# Nanobody substitutions against dihydroneopterin aldolase

The nanobody covers a surface of Campylobacterota dihydroneopterin aldolase where loops rich in leucine and isoleucine lie beside helices bearing charged side chains. All structures here are computed, and every effect on binding is a computational prediction, not an experimental measurement.

Target sequence: MKIYIEDLSFEAIIGILDFEREKEQKVIINLTLDYHYTQENFVNYADVAALIKSRIQEQKFLLLEDALLDLSKILKKKFSPIQQLSLKITKPSILPDCRVSVADSFHFES

Starting nanobody: QLQLVESGGGLVQPGGSLRLSCEASGFTVSTSLMAWYRQAPGKQRELVAFIYRDGATYYADSVKGRFTISRDNAKNTVYLQMNSLRPEDTAIYYCAKIESISPTTYKMYWGKGTPVTVSS

This is the structural model for those sequences.
């Protein structure tokens, strides 16, 4: 079973620049996950989205690379049926003439 | 040139304490973003703690309440006080300086690491 969460948008403190530590910026999340579906073991996509938002807002990550790794671990821990996870974090406002993203994919044993 | 030299690692029993030191040269710790990372065998290097230029500190959930990052600007040194150590804290600990090159580009400067083993 595959879940897509597209363009999950919210404000957060993220990044290493002085103004990024003091003022929230828009963050856009794109996620694809694969999981083993059973009648007793499903992944609620609303709960996945809520966890991503709350985690980023609470942790105030410095590097997007560290955020991606942290999110992969907490998502797998909370939603154990996840087999594969692809995450992209976008800072749409950090540069005046383009949007910047960092993405990674994570494969989990069993 | 720019150097980070970690010390203070070693073998310690569960529940014990260690204090890691990172002496910096070639730059000023007080105006830099400094961090501790760790890498356990077979795992990716992960953030443990950082201290921002204004002194604000952040910790990974796995170490909150047990580890404290601090700095001594006069000695140009960053510390990691590790209390209530557990076997899962076993790793090579790296001091890092994180430098912004542009709004979207970072450069990491790494020390050579200091090994910490928590075992009975």
């Amino acid at each position: 079973m595959k879940i897509y969460i597209e363009d999950l948008s919210f404000e957060a403190i993220i990044g290493i620049l002085d103004f990024e530590r003091e003022k929230e910026q828009k963050v856009i999340i794109n996620l694809t996950l694969d999981y083993h579906y059973t009648q007793e073991n499903f992944v609620n996509y609303a709960d996945v989205a809520a966890l991503i938002k709350s985690r980023i807002q609470e942790q105030k990550f410095l590097l997007l690379e560290d955020a991606l790794l942290d999110l992969s671990k907490i998502l797998k821990k909370k939603f154990s049926p996840i087999q594969q996870l692809s995450l992209k974090i976008t800072k749409p406002s950090i540069l005046p003439d383009c949007r910047v993203s960092v993405a990674d994919s994570f494969h989990f044993e069993s | 040139q720019l150097q980070l030299v970690e010390s203070g690692g070693g073998l310690v029993q569960p529940g014990g304490s260690l204090r890691l030191s990172c002496e910096a040269s070639g730059f000023t710790v007080s105006t830099s973003l400094m961090a501790w990372y760790r890498q356990a065998p077979g795992k990716q290097r992960e953030l443990v703690a950082f201290i921002y230029r204004d002194g604000a500190t952040y910790y990974a959930d796995s170490v909150k309440g047990r580890f404290t990052i601090s700095r001594d600007n006069a000695k140009n040194t960053v510390y990691l006080q590790m209390n209530s150590l557990r076997p899962e804290d076993t790793a090579i600990y790296y001091c890092a300086k994180i430098e912004s090159i542009s709004p979207t580009t970072y450069k990491m400067y790494w020390g050579k690491g200091t090994p910490v083993t928590v075992s009975s």

Numbering runs sequentially along each chain and follows no antibody scheme. Target residues are always labelled as such, and all others belong to the binder. Each mutant is built on and compared with the working design, the highest-scoring sequence so far, which at first is the starting nanobody.

## L33->H

Q: What does histidine do at this CDR1 position?

A: L33->H is expected to hurt greatly. Leucine rests against target loop residues I16 and L62, whereas the mutant cannot be placed reliably on the target. In this sequence background, a polar ring may be a poor replacement for that hydrophobic contact.

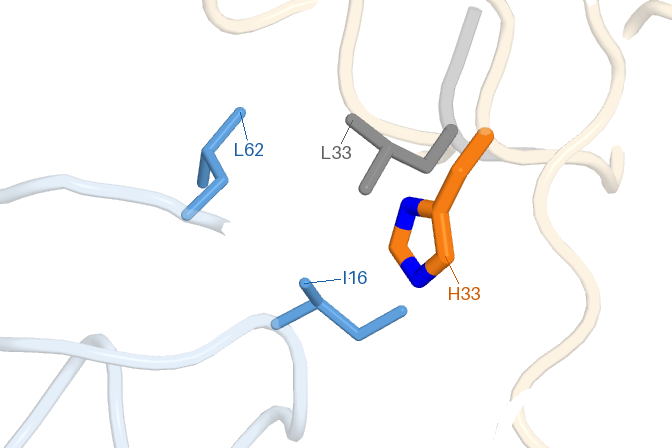
L33->H beside target I16 and L62, with the old side chain gray, the new one orange and target residues blue. In every panel, a dashed line is a polar contact in that particular model; the text follows the consensus of the predictions, so the two can differ.

## L33->E, S100->W and Y106->P

Q: How does an acid in CDR1 combine with tryptophan and proline in CDR3?

A: The mutant scores far below the working design. The original residues all touch target I16, and Y106 also meets target L63 and hydrogen-bonds to target K91. No dependable binding mode emerges, and the effects of charge, bulk and backbone restriction cannot be separated.

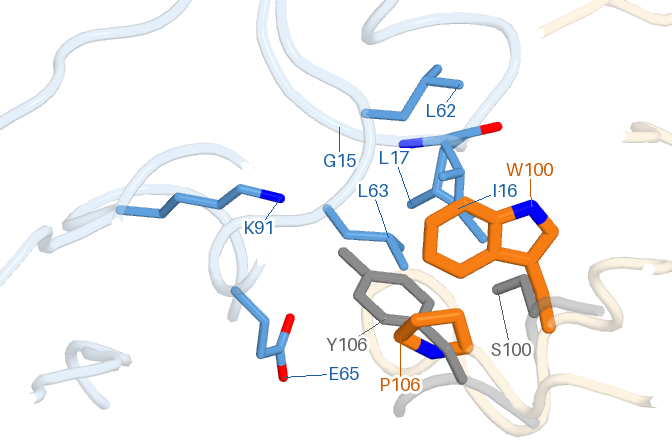
Y106->P and S100->W, overlaid on the earlier design's pose, with target G15, I16, L17, L62, L63, E65 and K91.

## Y106->A

Q: What follows from trimming this CDR3 tyrosine to alanine?

A: Y106->A is expected to hurt. The mutant's placement is uncertain, but a methyl group probably cannot replace the ring against target I16 and L63, and it offers no hydrogen bond to target K91.

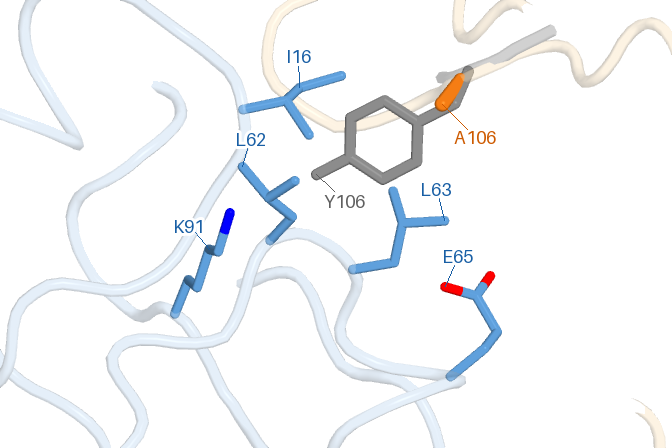
Y106->A with target I16, L62, L63, E65 and K91.

## L33->D, P103->L and Y106->A

Q: What if aspartate at 33 and leucine at 103 accompany that alanine?

A: Together they score far below the working design. P103 in CDR3 normally lies against target L17, I94 and L95, so this patch is altered along with the contacts around target I16. The model settles on no clear arrangement, and no single substitution can take the blame.

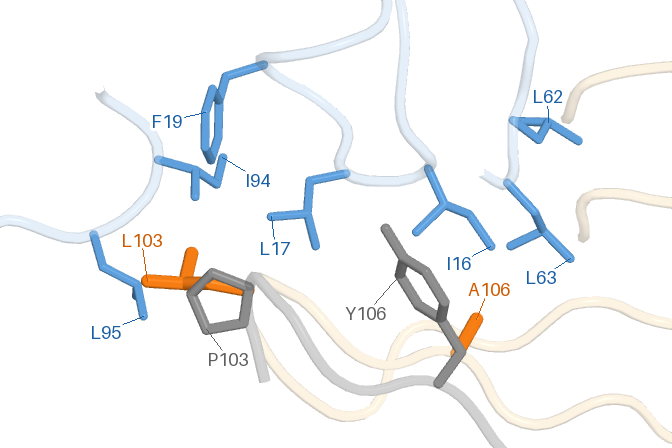
P103->L and Y106->A with target I16, L17, F19, L62, L63, I94 and L95.

## Y52->W

Q: How does a larger aromatic ring fare in CDR2?

A: Y52->W scores about level with the working design and is not kept. Tyrosine hydrogen-bonds to target D18 and the backbone of target I16, and leans on target R21. Tryptophan gives up those bonds and lies against target I16, L17 and R21, suggesting that packing can stand in for polar contacts here.

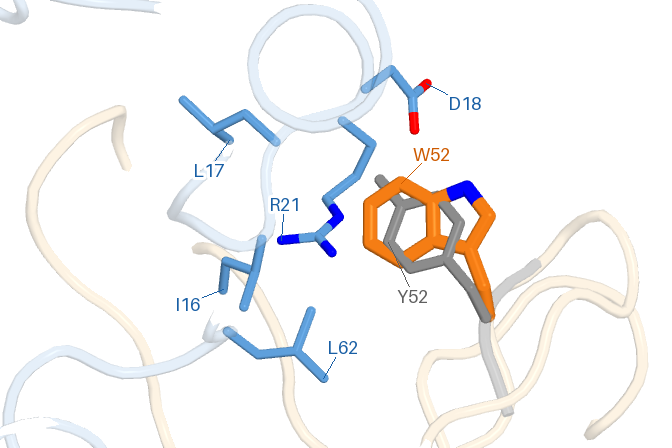
Y52->W with target I16, L17, D18, R21 and L62.

## P103->S

Q: What happens when serine replaces the CDR3 proline?

A: P103->S is expected to hurt badly. The mutant has no trustworthy modelled position. A small polar side chain is plausibly a poor partner for target L17, I94 and L95, which proline meets with its nonpolar ring.

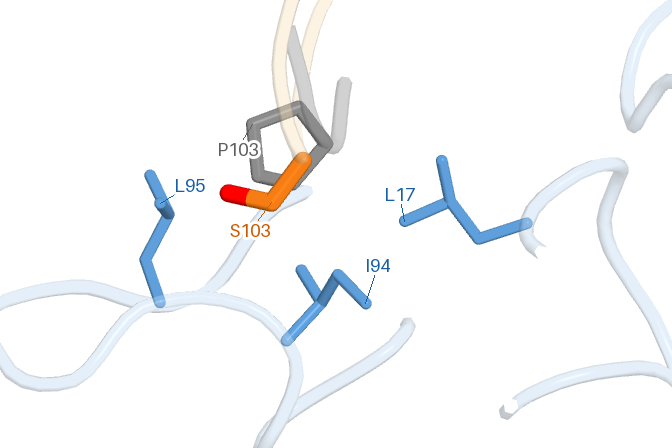
P103->S with target L17, I94 and L95.

## I98->Y

Q: Does tyrosine suit position 98 in CDR3?

A: I98->Y scores far below the working design. Isoleucine sits against target L63, and the longer, rigid tyrosine may not fit the same space. This remains an inference, since the mutant's contacts are unresolved.

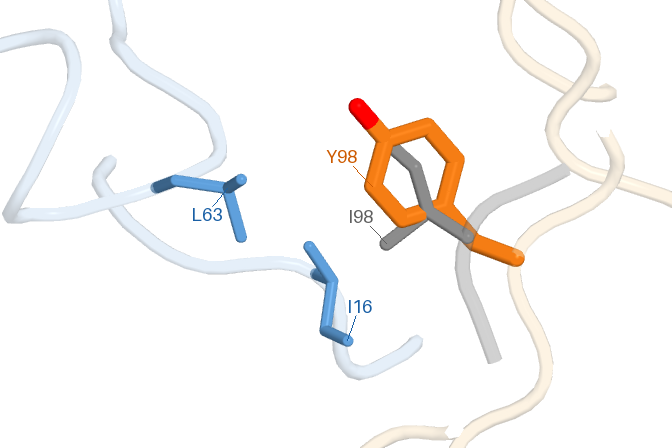
I98->Y with target I16 and L63.

## Y58->E, P103->G and Y106->A

Q: What comes of glutamate in CDR2 alongside glycine and alanine in CDR3?

A: This combination is expected to hurt severely. It removes the Y58 hydroxyl that bonds to target R21, along with the rings at 103 and 106 that cover hydrophobic target loops. No reliable complex is predicted, and each substitution's share is unknown.

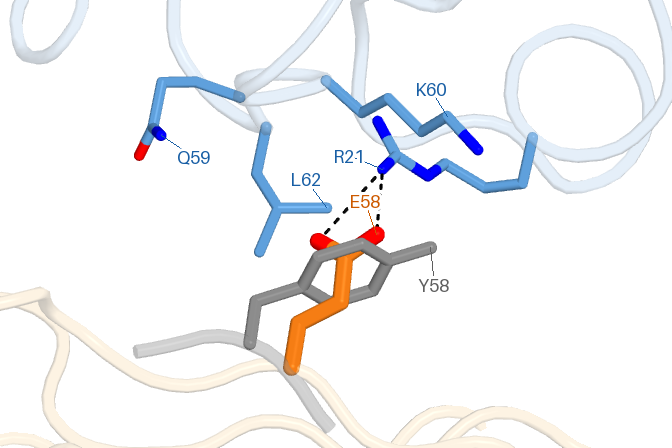
Y58->E with target R21, Q59, K60 and L62.

## Y52->A, E99->S and S100->F

Q: How do smaller residues at 52 and 99 work with a larger one at 100?

A: The result scores far below the working design. Alanine cannot make the side-chain hydrogen bonds of Y52, and phenylalanine adds bulk where S100 meets target I16, which E99 only grazes. With the mutant's placement in doubt, the cause stays open.

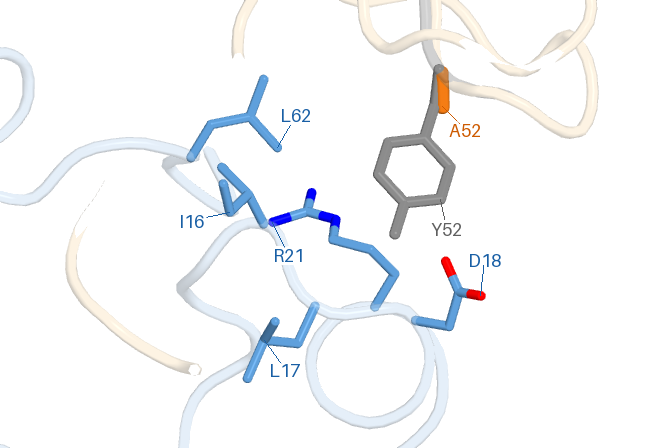
Y52->A, superimposed on the earlier design's pose, with target I16, L17, D18, R21 and L62.

## L33->H, S100->V and M108->K

Q: What does histidine at 33 do in the company of valine and lysine in CDR3?

A: This mutant scores above the working design and replaces it, carrying all three substitutions forward. M108 only skims target L63, whereas K108 forms a salt bridge with E65 on a target helix. H33 and binder V100 both touch target I16, though position 33 loses target L62. Elsewhere, Q44 gains contact with target L69, and F50 and I98 with target I16.

Since L33->H alone scores far lower, its effect evidently depends on its partners or is outweighed by them. The salt bridge may contribute, but no mutant isolates it.

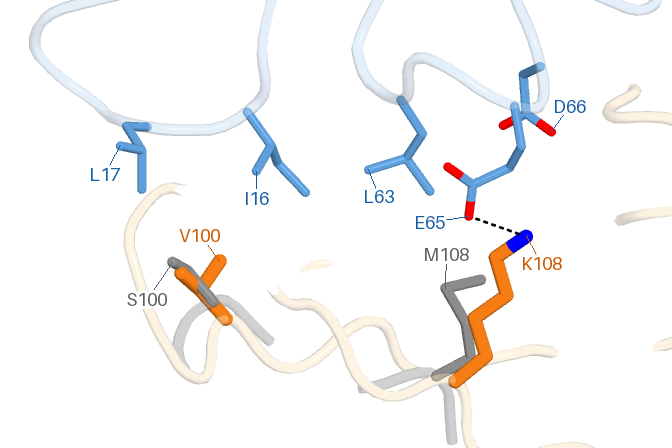
S100->V and M108->K with target I16, L17, L63, E65 and D66.

## Y58->A, P103->A and T104->I

Q: What is the effect of alanines at 58 and 103 with isoleucine at 104?

A: The set is expected to hurt greatly. In the working design, Y58 rests on target L62, P103 on target L17, I94 and L95, and T104 on target I94, L95 and V100. Lost packing or crowding at 104 could be responsible, but the mutant's structure is too uncertain to tell.

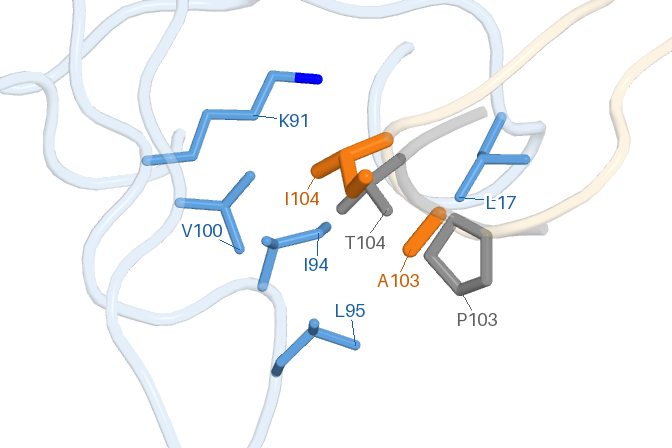
P103->A and T104->I with target L17, K91, I94, L95 and V100.

## I98->F

Q: How does an aromatic ring without a hydroxyl fare at 98?

A: I98->F scores far below the working design. Isoleucine now contacts target I16 and L63, while phenylalanine yields no convincing complex. Because tyrosine fares similarly, the ring's size or shape is a likelier problem than polarity.

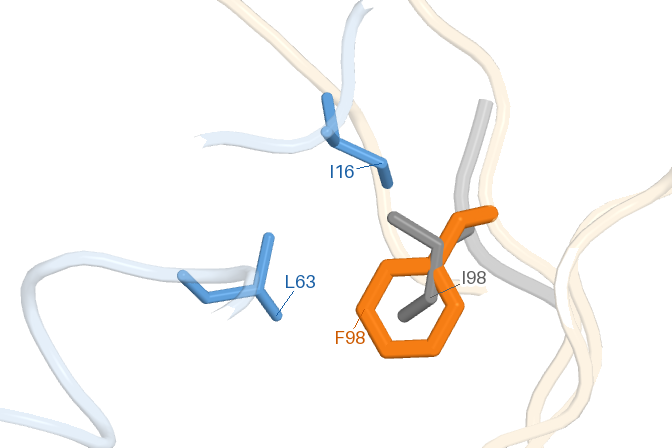
I98->F with target I16 and L63.

## P103->I

Q: What does isoleucine do in place of the CDR3 proline?

A: P103->I is expected to help, and it joins the working design. Isoleucine keeps contact with target L17 and I94 but not target L95, and T104 loses target I94. These contacts alone do not explain the gain. A branched hydrocarbon may fit the patch more snugly, which would agree with the low score for serine.

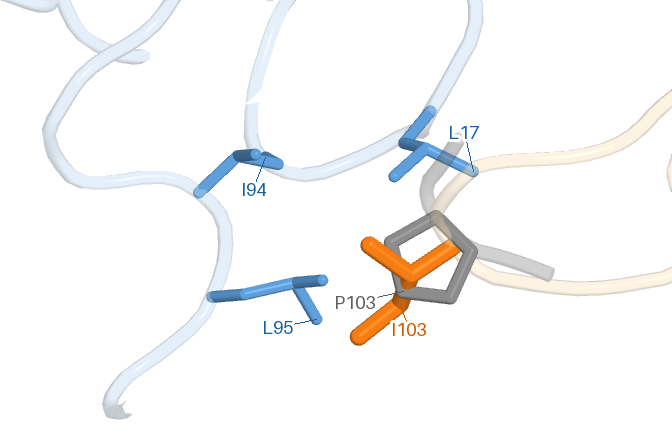
P103->I with target L17, I94 and L95.

## Y52->N

Q: Can a small amide take the place of tyrosine at 52?

A: Y52->N scores below the working design. Here tyrosine lies against target I16, R21 and L62, and hydrogen-bonds to the backbone of target I16 and D18 and to the latter's side chain. Asparagine, probably too short and polar, holds no lasting contact. New packing of binder V100 on target L17 and of binder I103 on target L95 does not make up the difference.

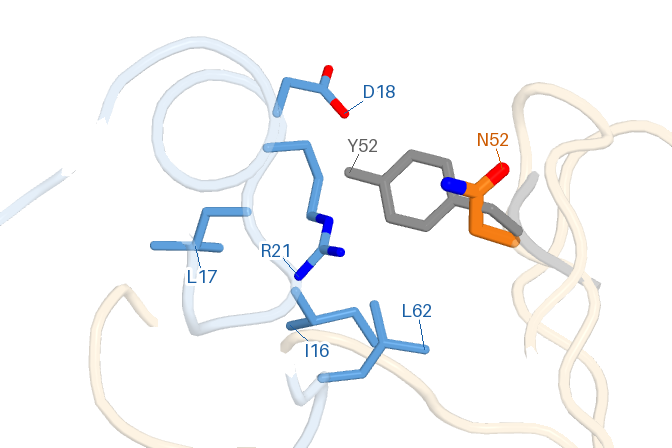
Y52->N with target I16, L17, D18, R21 and L62.

## Y52->E

Q: What about a negative charge at the same position?

A: Y52->E is expected to hurt a great deal. Glutamate forms a salt bridge with target R21, and I103 reaches target L95, but the tyrosine's packing and hydrogen bonds disappear. A carboxylate near hydrophobic target I16 and acidic target D18 may cost more than the ion pair returns.

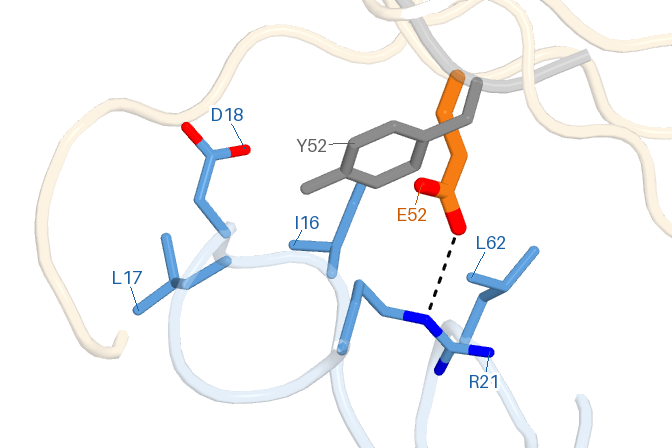
Y52->E with target I16, L17, D18, R21 and L62.

## Y106->L

Q: How does leucine compare with tyrosine at 106?

A: Y106->L scores far below the working design. Y106 now lies along target L63 and E65 and hydrogen-bonds to the latter, while the mutant cannot be positioned with confidence. Taken with the alanine result, this suggests that hydrocarbon alone cannot replace a flat ring with a polar tip.

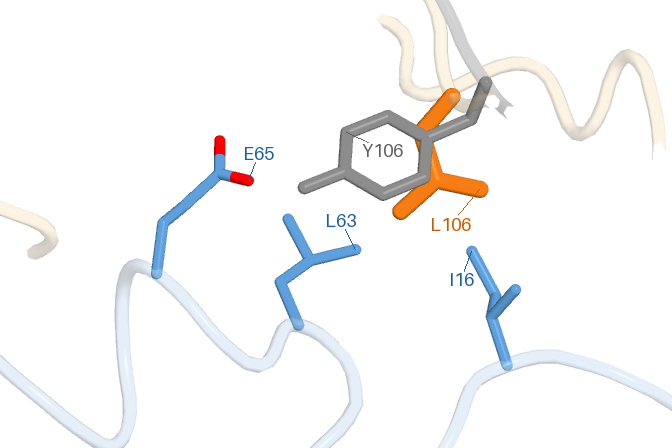
Y106->L with target I16, L63 and E65.

## H33->D, I98->Y and Y106->A

Q: How do aspartate, tyrosine and alanine behave together at these positions?

A: They are expected to hurt heavily. The residues they replace collectively cover target I16, L63 and E65, and no credible binding mode is found. I98->Y and Y106->A each score lower alone in the starting background, but the aspartate's role is not isolated.

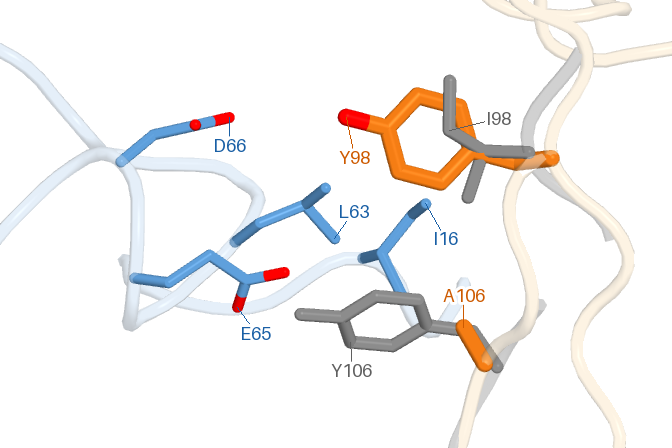
I98->Y and Y106->A, overlaid on the earlier design's pose, with target I16, L63, E65 and D66.

## Y59->L

Q: What happens when leucine replaces this CDR2 tyrosine?

A: Y59->L scores far below the working design. Binder Y59 only brushes target Q59, and leucine makes no persistent contact, so direct interactions explain little. However, Y52 loses its hydrogen bonds to target D18, hinting that Y59 supports the shape of CDR2.

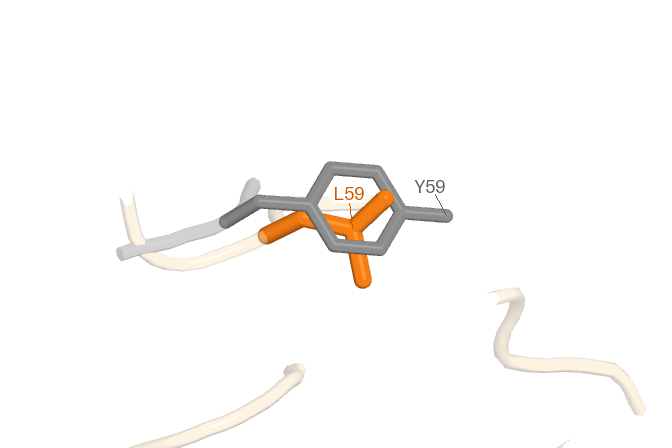
Y59->L, with no target residue near enough to be drawn.

## Y52->L

Q: Does an aliphatic side chain suit position 52?

A: Y52->L scores above the working design and is kept. Leucine stays against target I16 and L62 while giving up the hydrogen bonds and the contact with target R21. F50 gains target L63, and binder V100 loses target I16. With tryptophan level and asparagine and glutamate lower, hydrophobic fit appears to matter more here than hydrogen bonding.

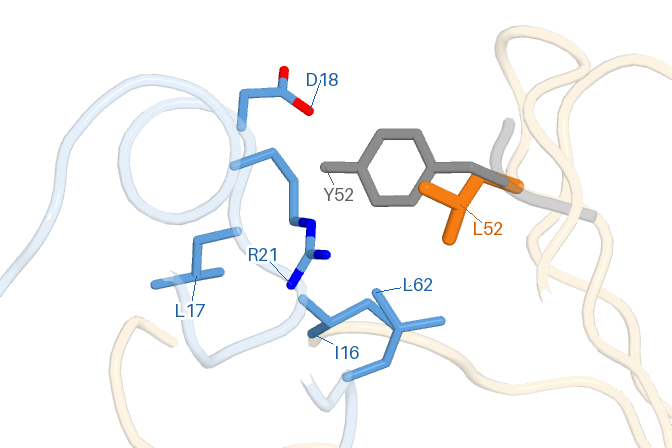
Y52->L with target I16, L17, D18, R21 and L62.

## The design with L33->H, Y52->L, S100->V, P103->I and M108->K

The best design overall carries these five substitutions. It scores far above the starting nanobody, and its interface is predicted with confidence.

Final nanobody: QLQLVESGGGLVQPGGSLRLSCEASGFTVSTSHMAWYRQAPGKQRELVAFILRDGATYYADSVKGRFTISRDNAKNTVYLQMNSLRPEDTAIYYCAKIEVISITTYKKYWGKGTPVTVSS

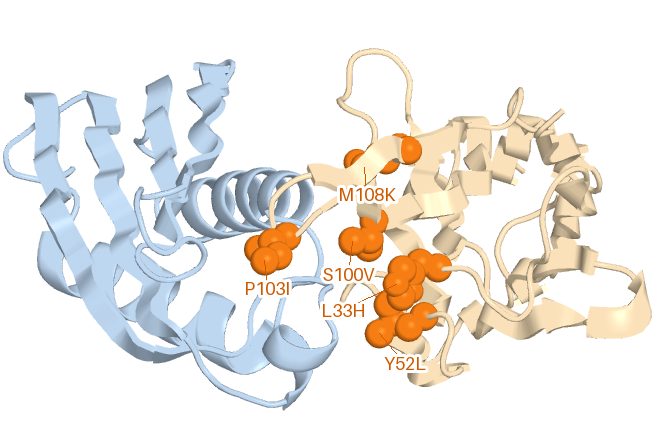
The whole final complex, with the target pale blue, the binder pale orange and side chains that differ from the start as orange spheres.

## What this target wants from a binder

The predictions favor hydrophobic cover for target I16, L62 and L63, supplied by F50, L52, Y58 and I98. Leucine is the preferred residue among those tried at 52, and isoleucine at 98. The patch of target L17, I94 and L95 favors a nonpolar residue at 103, with isoleucine ahead of proline and T104 alongside. H33 also touches target I16, but is supported only in combination with binder V100 and K108.

Around these patches, the models favor matching polar groups. Y106 and K108 engage target E65, and R53 pairs with target D18. From the framework, Y37 bonds to target D66, E46 to target K73 and D61 to target R55.

The predictions argue against aromatic rings at 98, serine at 103, asparagine or glutamate at 52, and alanine or leucine at 106. They also favor keeping Y59, even though it hardly meets the target.